Interviewer: A phenylalanine juts from the final helix of our target, a Fic family protein from Coriobacteriia, at the site a 72-residue minibinder is modelled to cover.

The target sequence is MQVTATARELYEAINHKYALSLALEEMQVTLSERLVKRIAQAINKNINEIGGYRTISVLIRGAEHIPPKPNQVNQLMMQLVHEYNHADDVDPYLREARFHIRFERVYPFEDGNGRTGRILVNRGLLQAGLAPVVVPFERRAEYLAMLADGDSDGLAEMLRSLSHSEEERIAAFAEAAQE

The starting binder is MEEEEEEFEEVLEKFEKLLVKFKEEAKKAYEELKKGKVSKFTFVVAFLPYHIFEYYFTSFLKKFEEELKKNE

Co-folded model of the target and the binder:
Amino acid sequence: MQVTATARELYEAINHKYALSLALEEMQVTLSERLVKRIAQAINKNINEIGGYRTISVLIRGAEHIPPKPNQVNQLMMQLVHEYNHADDVDPYLREARFHIRFERVYPFEDGNGRTGRILVNRGLLQAGLAPVVVPFERRAEYLAMLADGDSDGLAEMLRSLSHSEEERIAAFAEAAQE
Amino acid sequence: MEEEEEEFEEVLEKFEKLLVKFKEEAKKAYEELKKGKVSKFTFVVAFLPYHIFEYYFTSFLKKFEEELKKNE
């Protein structure tokens, strides 16, 4: 590990900011595997450097689902990105939920999959004109269960709820700024 | 103990400085929104880093408080 345990949270936050900037840089272009890889590399910078999709088998902590073998990752990610870019769903929350669950079940990187996936969700929500989301501490167990169960409908409703909560947080911030 | 406290204070200072920076950027973006110079979308994009850093900062403080309890 390149950083101390005490400093790790700070570097994760810094990396998240940079990775978010990458994701939002060209929001009018379709998603690419190159962008996905660049985001994941930024998330892992100075913590656990990665070069691209994993070349080893991995396990997801606390999950029964076993991710695909490394030699399947390229094809699965190519298919996922292609299908995402060609989905003309009328419900953007469901579109993002389906992508996110599939992304997290492929688990294409050695580390940083959760943070990468959540950044990609927010890119997609912002592209659709919707408020982004942050999964609060008290809802993390519920969120992880939806990933484990493949519950796309449940996750879509969670994303919708959190997007509305973000609008409320923004309104509260705006009100405090005027006082 | 003394070295751990110095590292914690250093990390805390950096965290707080960045949090203040992102809060000020969000406030500035809100002022621009009120003036009609940026869209609601542009403001929301500026607010997200602040919310994310606040989340990480809260997590950092919680982990430190747990470490103090383990040493009591």
């Amino acid at each position: 590990m390149q950083v101390t345990a005490t400093a790790r949270e700070l570097y994760e936050a810094i990396n998240h900011k940079y990775a978010l900037s990458l994701a939002l840089e060209e929001m009018q272009v379709t998603l690419s595997e190159r962008l996905v890889k660049r985001i994941a590399q930024a998330i892992n910078k100075n913590i656990n450097e990665i070069g691209g999709y994993r070349t080893i088998s991995v396990l997801i902590r606390g999950a029964e689902h076993i991710p695909p073998k490394p030699n399947q990752v390229n094809q699965l990610m190519m298919q996922l990105v292609h299908e995402y870019n060609h989905a003309d769903d009328v419900d953007p929350y469901l579109r993002e939920a389906r992508f996110h669950i599939r992304f997290e079940r492929v688990y294409p990187f050695e580390d940083g999959n959760g943070r990468t996936g959540r950044i990609l969700v927010n890119r997609g929500l912002l592209q659709a004109g919707l408020a982004p989301v942050v999964v609060p501490f008290e809802r993390r167990a519920e969120y992880l269960a939806m990933l484990a169960d493949g519950d796309s409908d449940g996750l879509a409703e969670m994303l919708r709820s959190l997007s509305h909560s973000e609008e409320e947080r923004i309104a509260a911030f705006a009100e405090a700024a005027q006082e | 103990m003394e070295e751990e406290e110095e590292e914690f204070e250093e990390v805390l200072e950096k965290f707080e400085k960045l949090l203040v920076k992102f809060k000020e950027e969000a406030k500035k973006a809100y002022e621009e929104l009120k003036k009609g110079k940026v869209s609601k979308f542009t403001f929301v994009v500026a607010f997200l880093p602040y919310h994310i850093f606040e989340y990480y900062f809260t997590s950092f403080l919680k982990k430190f408080e747990e470490e103090l309890k383990k040493n009591e």

How do they meet?

Designer: The binder lays two helices across the target. That phenylalanine, Phe173, touches both, while the target's first helix and its loop from Pro132 to Phe137 supply much of the remaining surface. Every structure and binding effect here is computed, not measured.

Interviewer: The first round edits the binder with arginine in place of Lys14 and tryptophan in place of Tyr50. What happens?

Designer: The result is expected to be a weaker binder. Position 14, on the first helix, still touches the target's Leu10, and position 50, on the second, still meets its Phe173. Unchanged partners leave the decline unexplained. We keep the starting design.

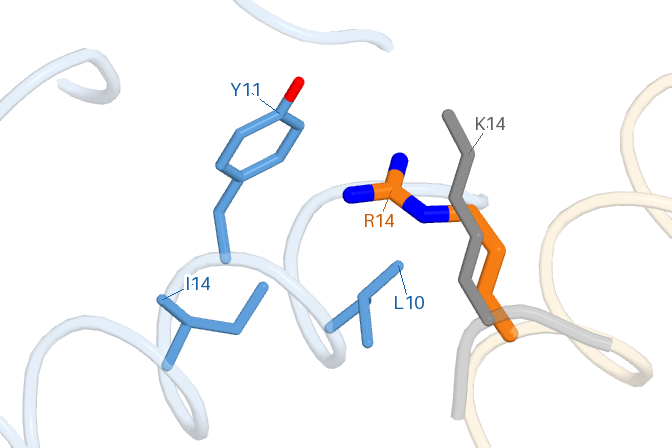
Arginine in place of Lys14 near the target's Leu10 and Ile14, with the old side chain gray, the new one orange and target residues blue. In every panel, a dashed line is a polar contact in that particular model; the text follows the consensus of the predictions, so the two can differ.

Interviewer: What about aspartate in place of Glu7, with phenylalanine in place of Leu48?

Designer: Predicted binding hardly moves, so neither stays. The shorter aspartate loses a hydrogen bond to the target's Thr4. Phenylalanine keeps leucine's target partners, Leu20 and Pro132, and adds Asn122, Val133, Val134 and Glu166. A loss and a gain may cancel.

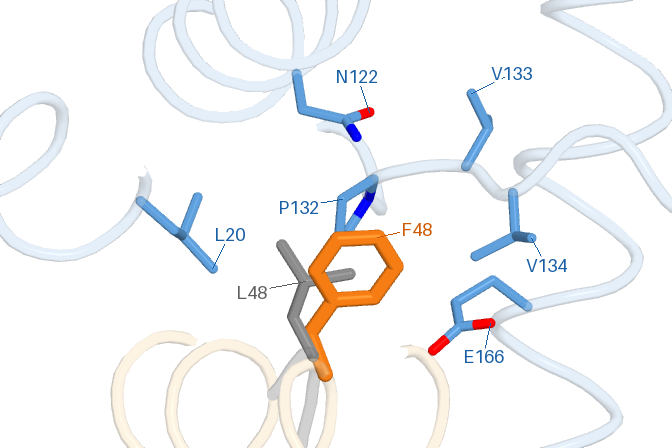
Phenylalanine in place of Leu48, with the target's Leu20, Asn122, Pro132 and Glu166.

Interviewer: And tyrosine in place of Ser59, plus isoleucine in place of Lys63?

Designer: That is expected to be a much weaker binder, with no reliable placement on the target. In the current lead, both positions engage the target's Glu9, serine by a hydrogen bond and lysine by a salt bridge. Isoleucine cannot pair with a charge, and tyrosine may crowd the spot, but either could be responsible.

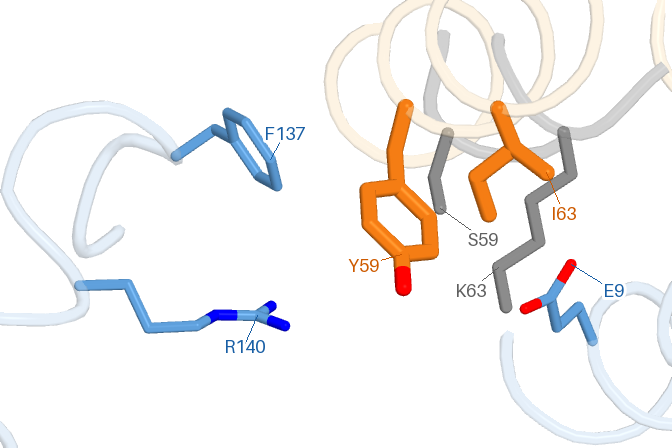
Tyrosine in place of Ser59 and isoleucine in place of Lys63, with the target's Glu9 and Phe137.

Interviewer: Next comes lysine in place of Phe22, with tryptophan in place of Tyr55.

Designer: This is expected to bind about as well as the current lead, which stands. Lysine still touches the target's Lys17 but brings two positive charges together. On the target's loop, tryptophan keeps Val134 and Phe137, leaves Pro136 and hydrogen-bonds to the backbone of Val135, perhaps offsetting some repulsion.

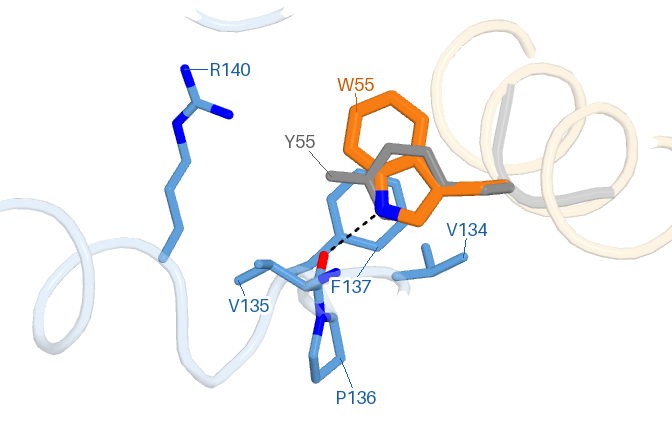
Tryptophan in place of Tyr55, with the target's Val134 to Phe137.

Interviewer: How does tryptophan in place of Phe47 fare alone?

Designer: It is expected to be a far weaker binder. Phenylalanine, on the second helix, nestles among the target's Glu166, Arg169, Ile170 and Phe173. Tryptophan gains a hydrogen bond to Glu166, but other contacts vanish, including the salt bridge from the binder's Glu54 to the target's Arg169. The larger ring probably pushes its neighbours out of position.

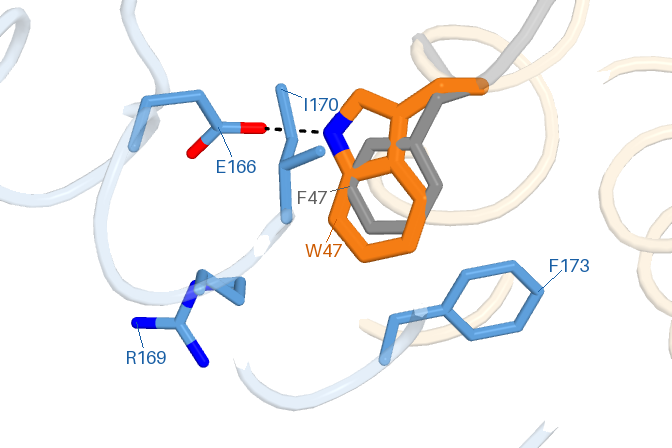
Tryptophan in place of Phe47, with the target's Glu166, Arg169, Ile170 and Phe173.

Interviewer: What of tyrosine in place of Phe22 and leucine in place of Tyr55?

Designer: Expected binding is about level, and the pair is set aside. Tyrosine rests against the target's Lys17 as phenylalanine does. Leucine only grazes the target's loop, which suggests a large ring at 55 is dispensable.

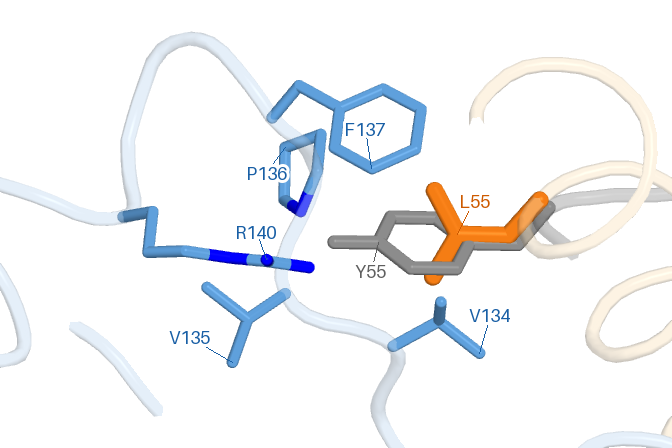
Leucine in place of Tyr55, with the target's Val134 to Phe137.

Interviewer: And glycine in place of Ser59?

Designer: No real change is predicted, and serine stays. Glycine gives up both the hydrogen bond to the target's Glu9 and contact with its Phe137. Losing those alone is therefore unlikely to explain the earlier collapse with Tyr59 and Ile63.

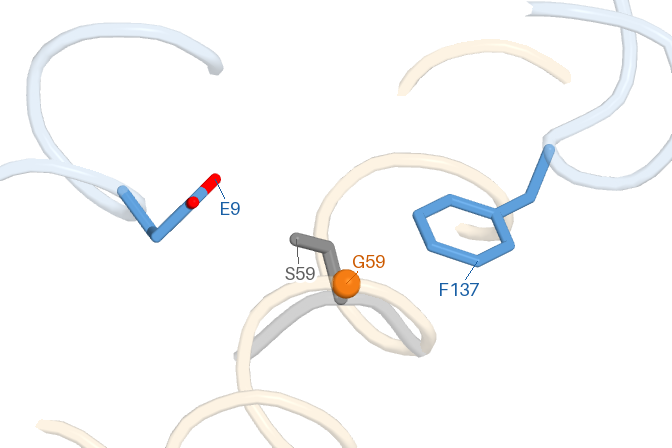
Glycine in place of Ser59, with the target's Glu9 and Phe137.

Interviewer: What does glutamate in place of Phe22 do?

Designer: It is expected to make a stronger binder, and this becomes the current lead. Glutamate still lies against the target's Lys17 and now forms a salt bridge with it. Neither aromatic ring nor lysine can offer an opposite charge, which plausibly explains the gain.

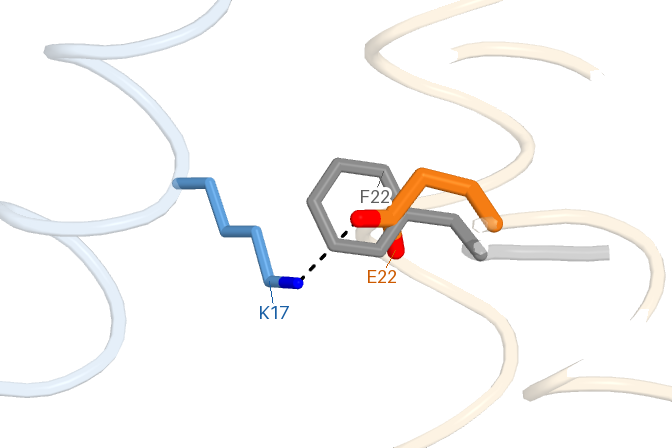
Glutamate in place of Phe22, with the target's Lys17.

Interviewer: Then methionine in place of Phe47, with glutamate in place of Phe60?

Designer: A weaker binder is expected, so both are dropped. Methionine holds the target's Ile170 and Phe173 but loses its Glu166 and Arg169. Glutamate replaces a ring lying against the target's Glu9 with a like charge. Thinner packing, repulsion or both could be the cost.

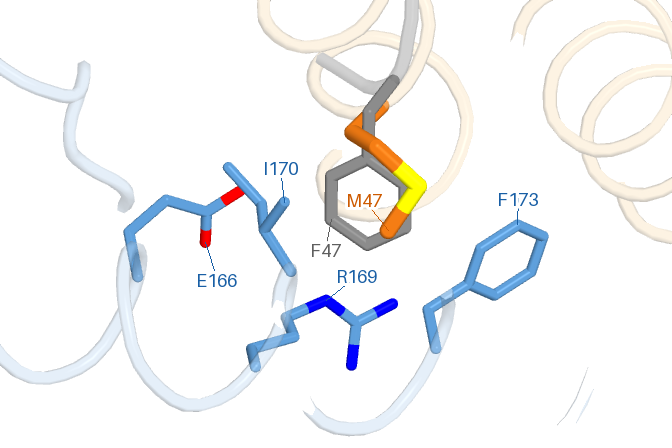
Methionine in place of Phe47, with the target's Glu166, Arg169, Ile170 and Phe173.

Interviewer: How about tyrosine in place of Phe60?

Designer: It is expected to be an equally good binder, or nearly so, and is not adopted here. The ring stays against the target's Glu9 and adds a hydrogen bond to the backbone of its Thr6. Such a bond may merely replace one with water.

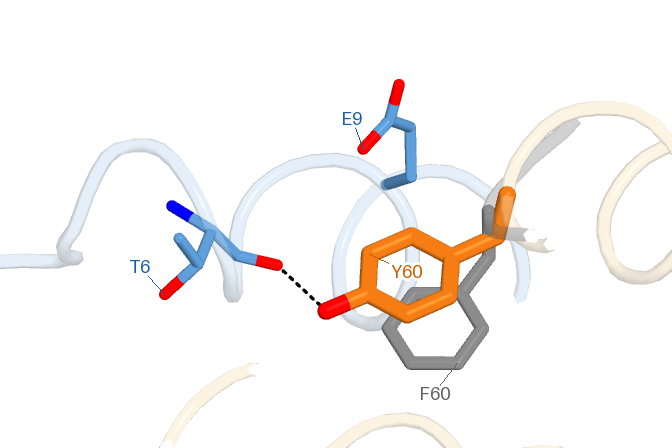
Tyrosine in place of Phe60, with the target's Thr6 and Glu9.

Interviewer: Now arginine in place of Lys27, and methionine in place of Tyr56.

Designer: Together they are expected to give a weaker binder, and the current lead stands. Lysine lies against the target's Phe173, which arginine only brushes. Methionine keeps the target's Glu12 and Ala13 but loses tyrosine's packing and hydrogen bond with its His16. Both loosen contacts, so neither can be singled out.

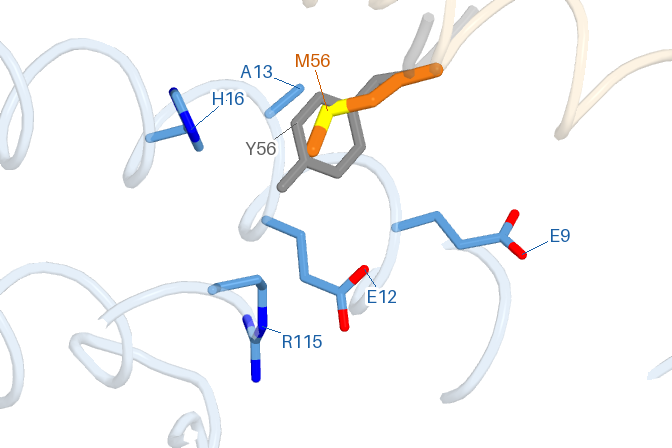
Methionine in place of Tyr56, with the target's Glu12, Ala13 and His16.

Interviewer: What follows from valine in place of Glu22, with tyrosine in place of Val45?

Designer: This design is expected to be a weaker binder and is discarded. Valine touches the target's Lys17 but forfeits the salt bridge. Tyrosine at 45, though larger, keeps only the target's Leu24 and loses its Leu126. The missing charge pair is a likely contributor, though the edits are not separated.

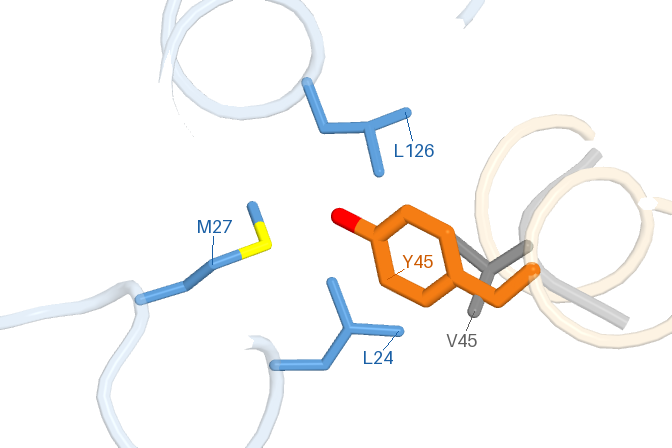
Tyrosine in place of Val45, with the target's Leu24, Met27 and Leu126.

Interviewer: And valine in place of Ile52?

Designer: Binding is predicted to stay much the same, so isoleucine remains. Both branched side chains reach the target's His16, and the extra carbon seems to matter little.

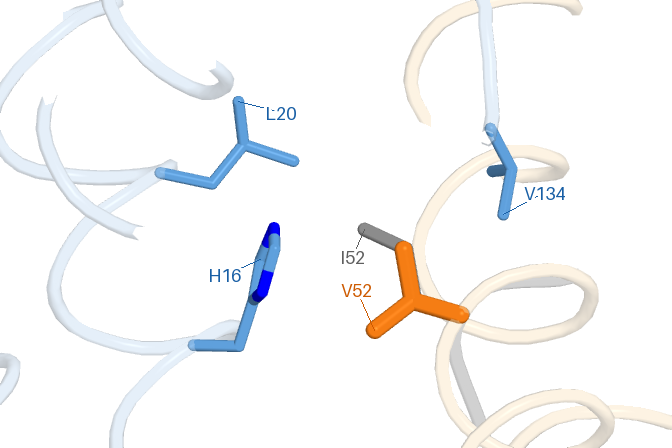
Valine in place of Ile52, with the target's His16, Leu20 and Val134.

Interviewer: What about isoleucine in place of Phe15 and leucine in place of Lys27?

Designer: That is expected to be a far weaker binder, whose position on the target becomes uncertain. The current lead's Phe15 covers Glu9, Leu10 and Ala13 on the target's first helix, and its Lys27 meets the target's Phe173. Isoleucine may be unable to replace a flat ring, but leucine could share the blame. Neither is kept.

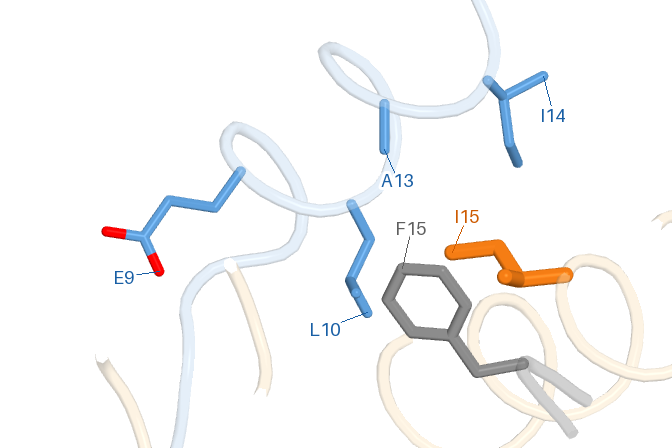
Isoleucine in place of Phe15, with the target's Glu9, Leu10 and Ala13.

Interviewer: Next, histidine in place of Leu48, together with tyrosine in place of Phe60.

Designer: The pair is expected to yield a stronger binder, and both enter the current lead. Histidine leaves the target's Leu20, keeps Pro132, adds Val133 and hydrogen-bonds to Asn122 and Glu166. Tyrosine still rests on the target's Glu9. Since it changes little alone, histidine probably drives the gain, serving polar groups that leucine and phenylalanine cannot hydrogen-bond with.

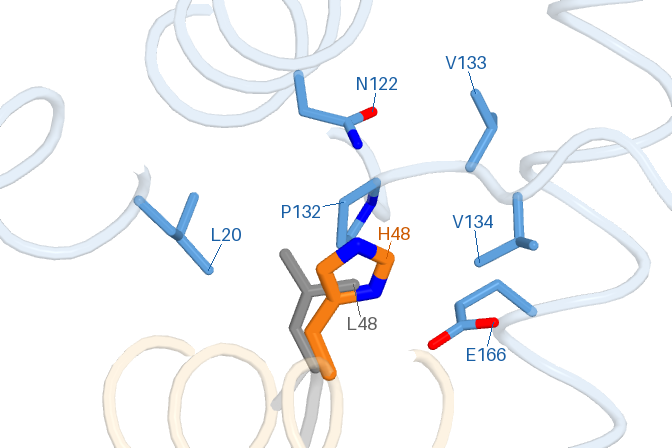
Histidine in place of Leu48, with the target's Asn122, Pro132, Val133 and Glu166.

Interviewer: And proline in place of Phe8, with aspartate in place of Phe15?

Designer: A much weaker binder is expected, with no dependable bound arrangement, so both go. The original rings touch the target's first helix, Phe8 at its Thr6 and Phe15 around its Leu10. Proline can disrupt the binder's helix, while aspartate would put a negative charge near the target's Glu9. Either might suffice.

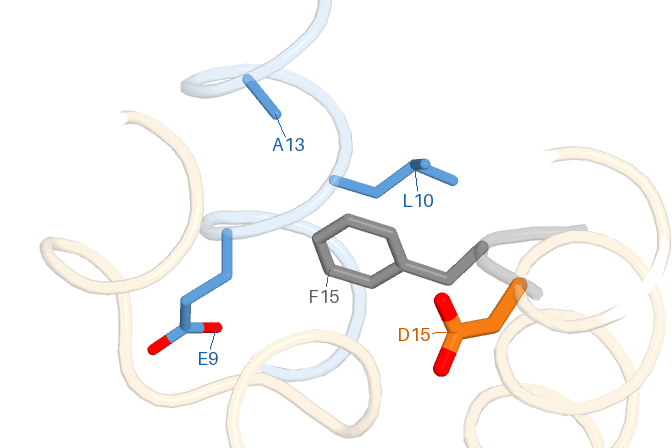
Aspartate in place of Phe15, laid onto the earlier design's pose, with the target's Glu9, Leu10 and Ala13.

Interviewer: What does tyrosine in place of Phe15 do by itself?

Designer: It is expected to be a far weaker binder, despite adding only a hydroxyl. Tyrosine hydrogen-bonds to the backbone of the target's Glu9 and Leu10 but loses its Ala13, and the binder's Glu7 and Phe8 come away from the target's Thr6. The spot seems to need a snug, nonpolar ring, so phenylalanine stays.

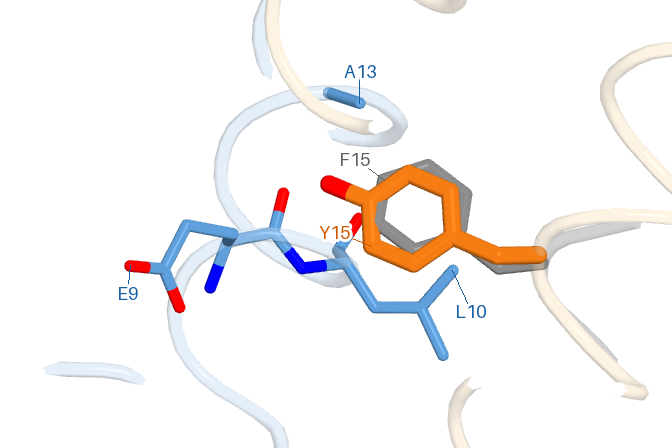
Tyrosine in place of Phe15, with the target's Glu9, Leu10 and Ala13.

Interviewer: How about asparagine in place of Pro49, with histidine in place of Tyr55?

Designer: This is expected to be a stronger binder, and both are kept. Asparagine retains the target's Lys17 but loses its Leu20, while histidine retains the target's Val134 and Phe137 but loses its Pro136. The binder's Lys23, Phe41 and Ile52 gain contacts, although its His48 loses the bond to the target's Glu166. Removing a mid-helix proline may let the helix settle, but neither edit appears alone.

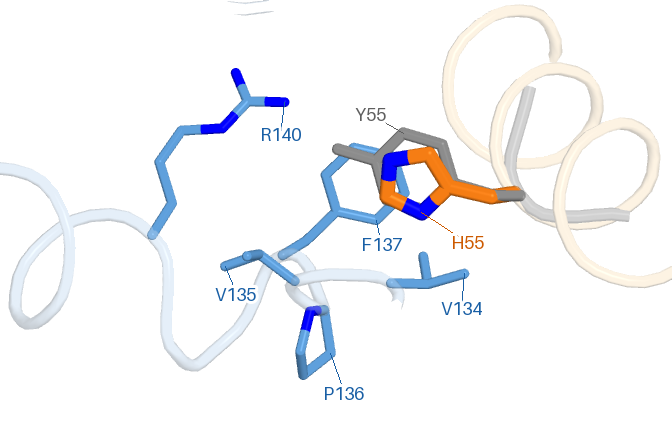
Histidine in place of Tyr55, with the target's Val134 to Phe137.

Interviewer: Which design comes out best overall?

Designer: That one, carrying Glu22, His48, Asn49, His55 and Tyr60. It is expected to be a far stronger binder than the start, with a confidently modelled interface.

Its sequence is MEEEEEEFEEVLEKFEKLLVKEKEEAKKAYEELKKGKVSKFTFVVAFHNYHIFEHYFTSYLKKFEEELKKNE

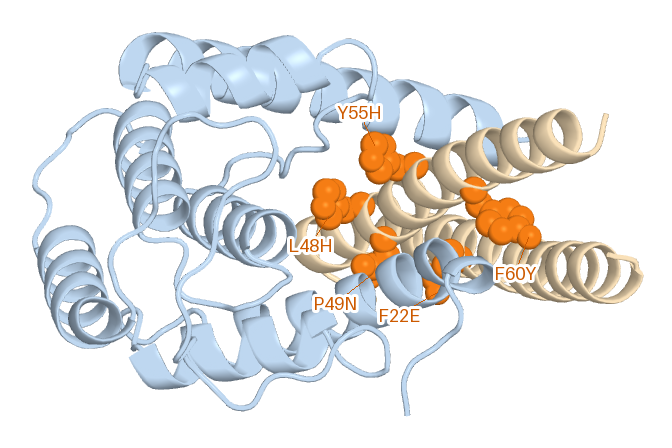
The final complex, with the target pale blue, the binder pale orange and side chains that differ from the start as orange spheres.

Interviewer: So what does this target want from a binder?

Designer: The predictions favor phenylalanine at binder position 15, against the target's Leu10 and Ala13, and at 47, beside its Ile170 and Phe173. They favor an acid at 22 for the target's Lys17 and, probably, a hydrogen-bonding ring at 48 for its Asn122. Asparagine at 49 and histidine at 55 are favored as a pair.

The binder's Tyr30, His51, Glu54 and Lys63 supply polar links to the target's Gln178, Glu166, Arg169 and Glu9, though their individual worth is untested. Positions 52 and 59 tolerate smaller side chains.

The predictions argue against enlarging either key phenylalanine, even when that adds a hydrogen bond. More tentatively, since those edits come in pairs, they discourage proline within the helices, acids facing the target's Glu9, and giving up the lysine that pairs with it.